# Shaping a nanobody against a cyanobacterial AIG2-like protein

The surface this nanobody covers combines nonpolar helical side chains with loops that carry several acidic residues and an arginine. It belongs to a gamma-glutamylcyclotransferase AIG2-like domain-containing protein from Cyanobacteriota.

Target sequence: MSSDALCYLFVYGTLKPGERAFASLCEPFAIAAQPAQTIGRLYHLSLGYPAMTTEPGWVQGVLLTLGNTDALVAIDAFEEYYSDRPQSSEYQRSLQTIYDLNQCRLERAWVYTMSLEQVNSSGGLWLPQGYWTEALIL

Starting nanobody sequence: QVQLVESGGGLVQPGGSLRLSCAASGFTLEDYLVNWYRQVPGQGLEWVTSIAKSGKSVYADSVKGRFTVSRDNPKSTVSLQMNSLKPEDTGVYYCMAMTKSPYAPDHWGQGTQVTVSS

The two are predicted to dock like this:
């Protein structure tokens, strides 16, 4: 399997440039980054990190272009996504259309999502602006 | 008092083996994802392998089948067994422990040098 294929990942939380997990998990693979948005709703979980659902709405984030498919393997471990055991996973990963800030289509990219049931059981607080940063005071 | 320390690096011939260790003191690794990275001179960090808190391990394609990561939570250690080493495996190897919670800080080791040359 070739590890040199491009990979597109939409990030909205701790994996964004400038957030605490970017340098260790994304930056070693990152070729490009641009502001973007996708359809969903964004929540702040009681443990201090975010999750998005696929509910109608807009989530603000960053579209990453990653130059190595090994990026997803490492990030899956961090997100506790296990493709062979989705029921044991904290997040799920699926492809979704990503838009620029003018709502024009940019790319299809991988997105980590959580079910609304799991968001609720994790103390999720809806972020109506669709934007998360660790320094945000709500 | 809180630290993560790698050991076990060294000089080895192609085809040889090394076993790296990553030990936590002042905290336990039980709830942490532990990653191994390597840095080749003149390049950025390259992800090598990760072991989840559950013990499930994942590997970069370049090392799959040759490297094995394991953890011993009672001893707060993670080990990286490196077999069939190649010159391309040369670099400084770092272990790094992280969790998603902002209340548990990330921990980086200082690195251990692995040199594979004939």
């Amino acid at each position: 399997m070739s590890s040199d294929a491009l990979c597109y990942l939409f990030v909205y939380g701790t994996l964004k440039p400038g957030e605490r997990a970017f340098a260790s998990l994304c930056e070693p693979f990152a070729i490009a980054a641009q502001p973007a948005q996708t359809i969903g709703r964004l929540y702040h979980l009681s443990l201090g990190y975010p999750a998005m659902t696929t509910e109608p709405g807009w989530v603000q984030g960053v579209l990453l272009t990653l130059g190595n498919t090994d990026a997803l393997v490492a990030i899956d471990a961090f997100e506790e996504y296990y493709s062979d055991r989705p029921q044991s996973s904290e997040y799920q990963r699926s492809l979704q259309t990503i838009y620029d800030l003018n709502q024009c289509r940019l790319e299809r990219a991988w997105v980590y999502t959580m079910s609304l049931e799991q968001v609720n059981s994790s103390g999720g607080l809806w972020l109506p602006q669709g934007y998360w940063t660790e320094a945000l005071i709500l | 008092q809180v630290q993560l320390v790698e050991s076990g690096g060294g000089l080895v011939q192609p085809g040889g083996s090394l076993r790296l260790s990553c030990a936590a003191s002042g905290f336990t690794l039980e709830d942490y994802l532990v990653n191994w990275y390597r840095q080749v001179p003149g390049q950025g960090l390259e992800w090598v392998t990760s072991i989840a808190k559950s013990g499930k391990s994942v590997y970069a394609d370049s090392v799959k089948g040759r490297f094995t990561v394991s953890r011993d939570n009672p001893k707060s250690t993670v080990s990286l067994q490196m077999n069939s080493l190649k010159p391309e495996d040369t670099g400084v190897y770092y272990c790094m422990a992280m969790t998603k919670s902002p209340y548990a800080p990330d921990h980086w080791g200082q690195g251990t040098q692995v040199t594979v040359s004939s």

Every structure, and every gain, loss or neutral effect described here, is computed rather than measured. Residues are numbered sequentially along each chain, not by an antibody scheme.

At the start, the binder's framework residue W47 lies against target F29, D70, V73 and A74. In the binding loops, L33 of CDR1 rests on target A77 and F78, while K53 and K56 of CDR2 pair with target E80 and D84. Each design is made from, and compared with, the best so far, called the parent sequence.

## 1. Position 50

The binder is changed from S to H at position 50, in CDR2, and the prediction is impaired binding. The serine only grazes target A77, and the histidine variant cannot be placed reliably. A residue with few contacts may still lack room to grow.

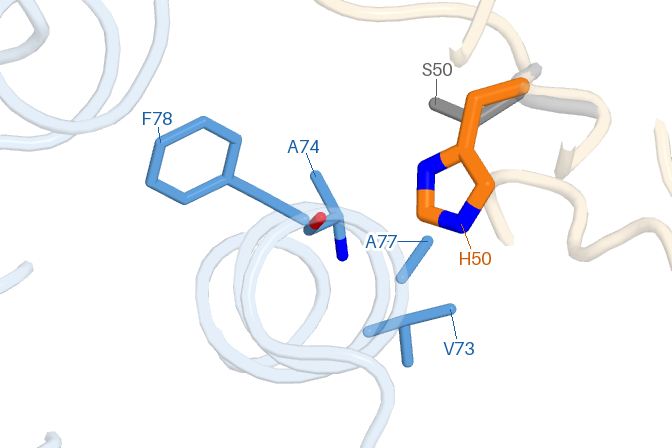
S to H at position 50, overlaid on the parent's pose, with the old side chain gray, the new one orange, and target V73, A74, A77 and F78 blue. Dashes in these pictures mark polar contacts in a single prediction; the description keeps to bonds found in a majority of the models.

## 2. Positions 52 and 98

With A to L at position 52 and M to R at position 98, predicted binding appears greatly diminished. Binder A52 only brushes target Y82, whereas M98, in CDR3, sits against target A21, L25 and F78. No dependable pose emerges. A charge on that nonpolar patch is plausibly costly, but the two substitutions cannot be judged separately.

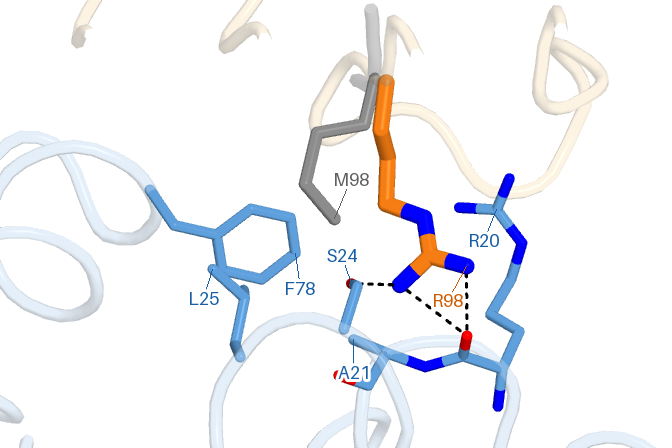
M to R at position 98, with target R20, A21, S24, L25 and F78.

## 3. Position 100

Under K to W at position 100, the interface is expected to become much weaker. This CDR3 lysine lies along target Y49 and F78, forms a salt bridge with E79 and makes a backbone hydrogen bond to R20. The variant's placement is uncertain, but tryptophan cannot keep the salt bridge and may be too broad for the site.

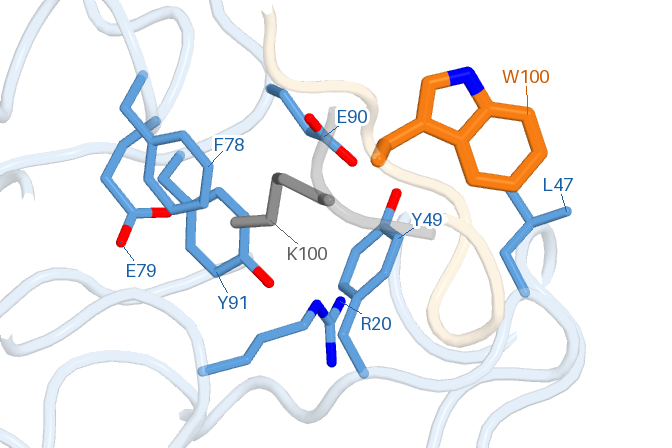
K to W at position 100, overlaid on the parent's pose, near target R20, Y49, F78, E79 and E90.

## 4. Position 102

Substituting P to V at position 102 strengthens predicted binding. The CDR3 proline contacts target G48. Valine keeps that contact, reaches target W132, E134 and L138, and forms a hydrogen bond between its own backbone and that of G48. Proline lacks the amide hydrogen needed to donate such a bond, which may explain part of the gain.

The binder also shifts: its L33 moves from target A77 to L25, and its W47 trades target D70 for P28. This design becomes the parent sequence.

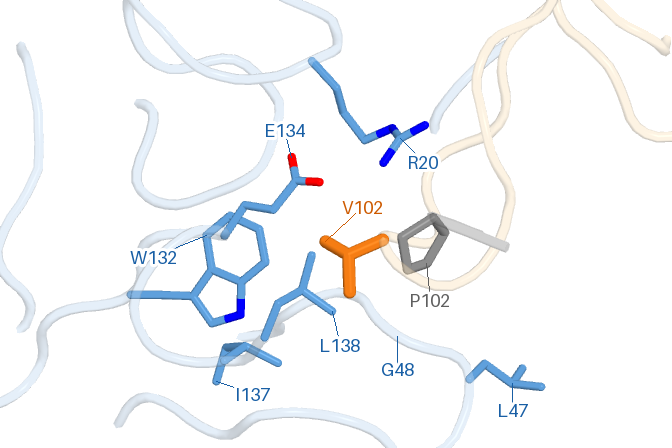
P to V at position 102, with target R20, G48, W132, E134 and L138.

## 5. Position 101

The binder bearing S to T at position 101 is predicted to underperform the parent sequence. At this CDR3 site, both residues hydrogen-bond to the backbone of target L47 and, through their own backbone, to target R20. Threonine adds contact with target G48, so the contacts do not explain the loss.

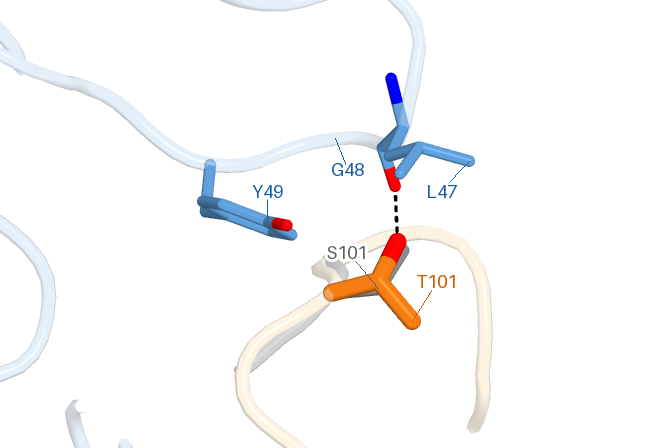
S to T at position 101, with target L47, G48 and Y49.

## 6. Positions 54 and 104

Given S to D at position 54 and A to P at position 104, the nanobody is expected to bind worse. In CDR2, a faint contact with target A77 gives way to a salt bridge with target R85. In CDR3, however, proline loses the backbone hydrogen bond that alanine makes to target R20. Hydrogen bonds from binder V102 to target G48 and binder Y103 to target H44 also disappear. Proline may disturb the loop, although it is not tested alone.

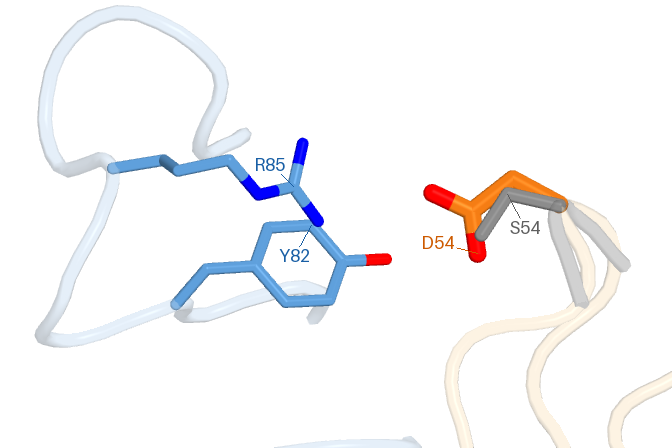
S to D at position 54, with the parent overlaid on the new pose, beside target Y82 and R85.

## 7. Position 50

The binder is changed from S to K at position 50, and severe impairment is predicted. In the current parent sequence, the serine just reaches target S24. The lysine variant has no trustworthy pose. As with histidine, size may be the difficulty, perhaps compounded by charge.

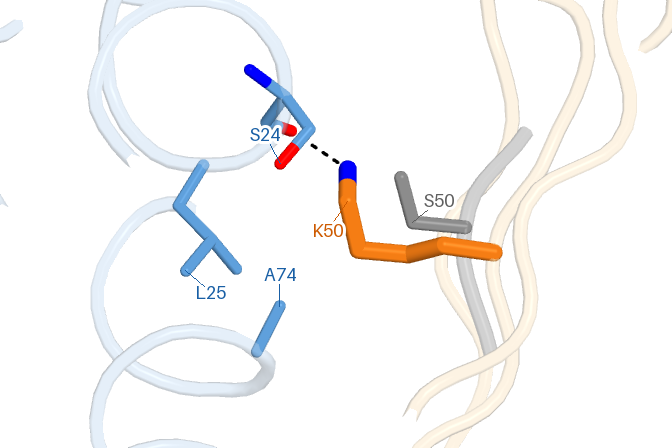
S to K at position 50, with target S24, L25 and A74.

## 8. Position 50

With S to Q at position 50, modelled binding appears diminished. Glutamine turns serine's light touch into a hydrogen bond to the backbone of target S24, but binder K56 loses contact with target A77. All three larger replacements fare worse than serine, which suggests that space matters more here than an added bond.

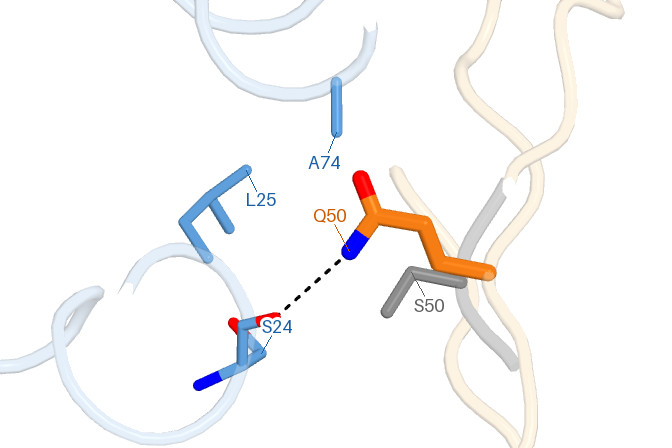
S to Q at position 50, with target S24, L25 and A74.

## 9. Position 35

Under N to K at position 35, the computed interface becomes far weaker. This CDR1 asparagine hydrogen-bonds to target S24, and the lysine variant yields no convincing arrangement. A long, charged side chain may suit that small, neutral partner poorly.

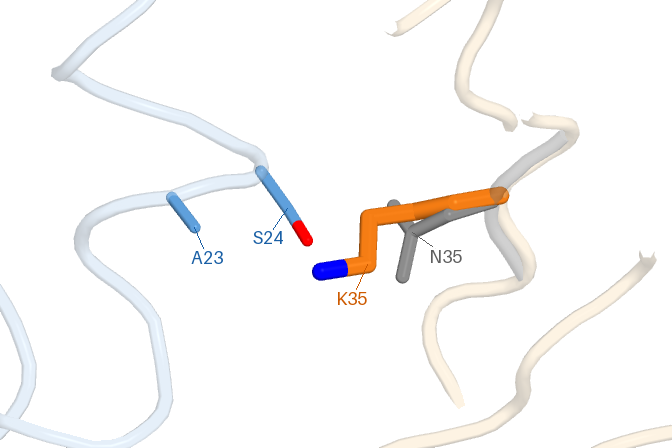
N to K at position 35, overlaid on the parent's pose, with target A23 and S24.

## 10. Position 100

Substituting K to Q at position 100 weakens predicted binding. Glutamine still lies against target Y49 and F78, and it hydrogen-bonds to E79 and the F78 backbone. But the lysine's salt bridge, which in this parent is with target E90, is gone, as is one between binder K64 and target D70. Together with the tryptophan result, this suggests that the acidic surroundings reward a positive charge.

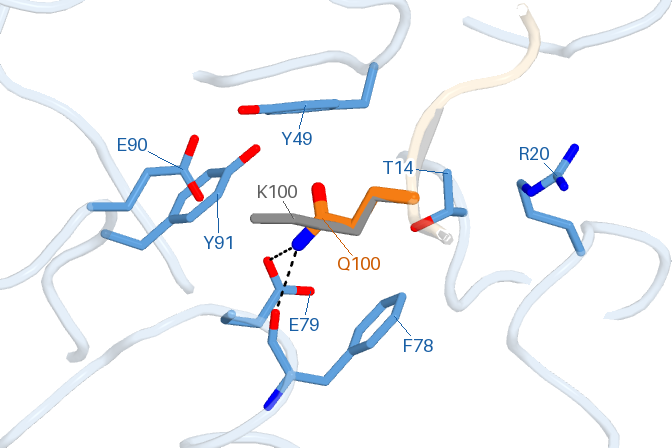
K to Q at position 100, with target Y49, F78, E79 and E90.

## 11. Position 101

The binder bearing S to H at position 101 is computed to fall below the parent sequence. Histidine retains the backbone bond to target R20 but leans on target L47 without hydrogen-bonding to it. The pose moves, reversing the L33 and W47 exchanges of design 4. Since threonine also loses ground, serine's compactness may be what suits this site.

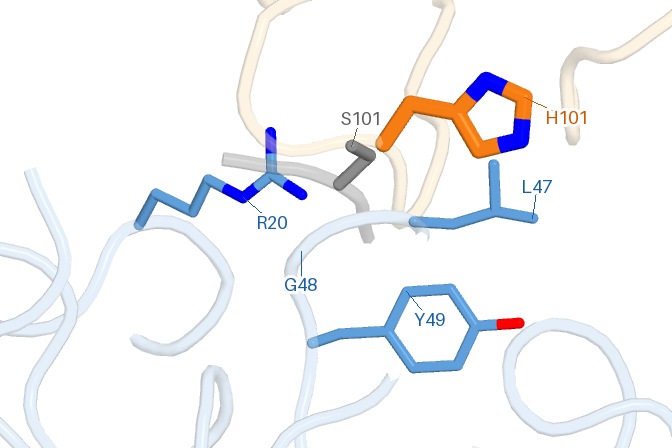
S to H at position 101, with target R20, L47, G48 and Y49.

## 12. Position 106

Given D to Y at position 106, the nanobody is expected to bind about as before. The CDR3 aspartate's salt bridge with target R20 is replaced by tyrosine resting against that arginine, and binder S50 gains a hydrogen bond to the backbone of target S24. These changes may roughly cancel. The parent sequence stays as it is.

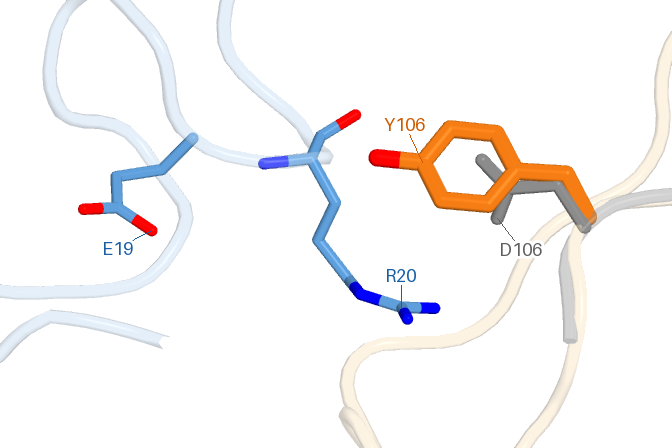
D to Y at position 106, with target E19 and R20.

## 13. Positions 54 and 106

The binder is changed from S to D at position 54 and from D to N at position 106, and the prediction is enhanced binding. Like serine, D54 only skims target A77, now along with Y82. N106 holds target R20 by a hydrogen bond in place of the salt bridge. Elsewhere, binder S50 bonds to the backbone of target S24, and binder K56 reaches target V73.

Neither substitution is tested alone, so neither can take the credit. Both join V102 in the parent sequence.

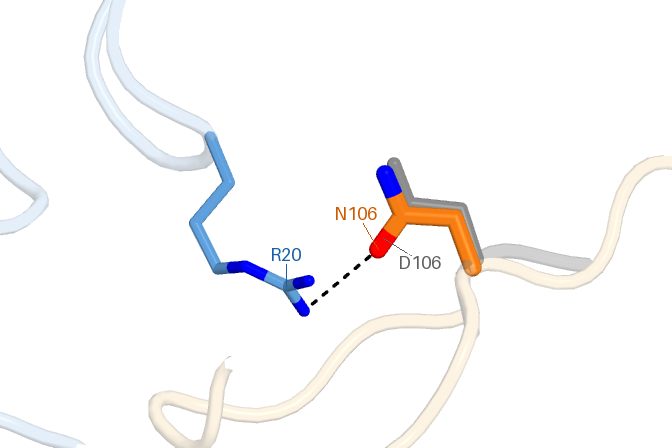
D to N at position 106, with target R20.

## 14. Position 35

With N to R at position 35, predicted binding appears sharply diminished. Asparagine's hydrogen bond to target S24 is replaced by arginine lying against S24 and bonding to its backbone. Binder S50 loses its own bond there, binder K56 leaves target A77, and binder M98 trades target R20 for F78. As with lysine, length or positive charge is the likely burden.

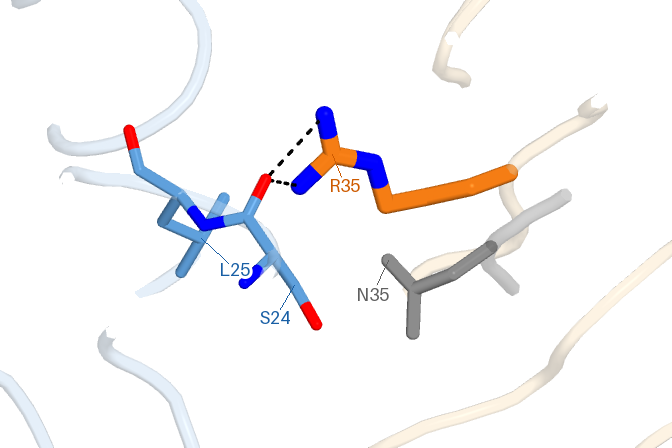
N to R at position 35, with target S24 and L25.

## 15. Position 98

Under M to I at position 98, the modelled interface becomes stronger. In the parent sequence, methionine contacts target R20 and A21. Isoleucine covers A21, L25 and F78, the patch methionine occupies in the starting design, and its branched, less flexible side chain may settle there more firmly. The pose shifts, returning binder L33 to target A77 and breaking the bond from binder N35 to target S24. The substitution is kept.

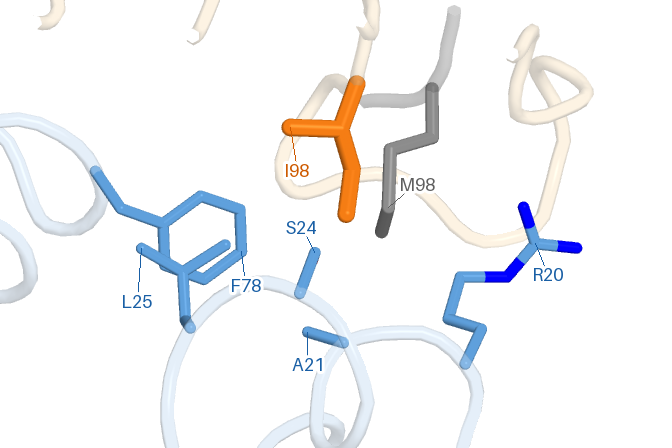
M to I at position 98, with target R20, A21, S24, L25 and F78.

## The resulting nanobody

Design 15 is the best overall, with a confidently modelled interface and far better predicted binding than the start. It carries S to D at position 54, M to I at position 98, P to V at position 102 and D to N at position 106.

Final sequence: QVQLVESGGGLVQPGGSLRLSCAASGFTLEDYLVNWYRQVPGQGLEWVTSIAKDGKSVYADSVKGRFTVSRDNPKSTVSLQMNSLKPEDTGVYYCMAITKSVYAPNHWGQGTQVTVSS

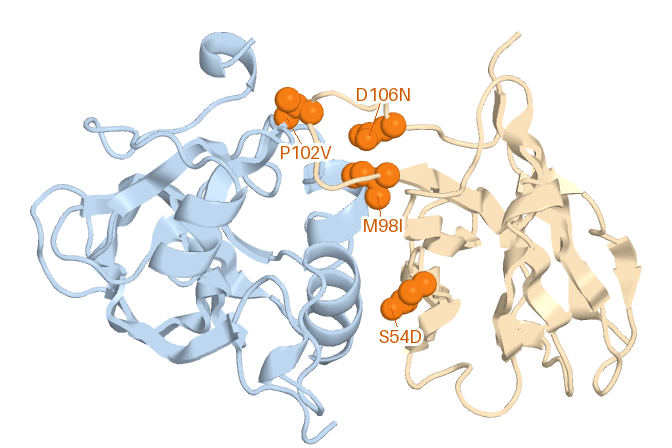
The whole final complex, with the target pale blue, the binder pale orange and the side chains that differ from the start as orange spheres.

## What this target wants

The predictions favor branched nonpolar side chains at two CDR3 sites: I98 on target A21, L25 and F78, and V102 against target W132, E134 and L138, with its backbone free to bond to G48. They favor lysine at binder position 100, which finally pairs with target E80 and E90. Target R20 is held by the backbones of binder V102 and A104 and by neutral N106, which is favored together with D54.

Binder L33 and W47 supply further nonpolar contact, and K53 and K56 meet target acids, although none of these is varied. The predictions argue against enlarging the binder's serines at 50 and 101, placing long positive side chains at 35, or removing the charge at 100. Arginine at 98 and proline at 104 are also suspect, though each is seen only alongside another substitution.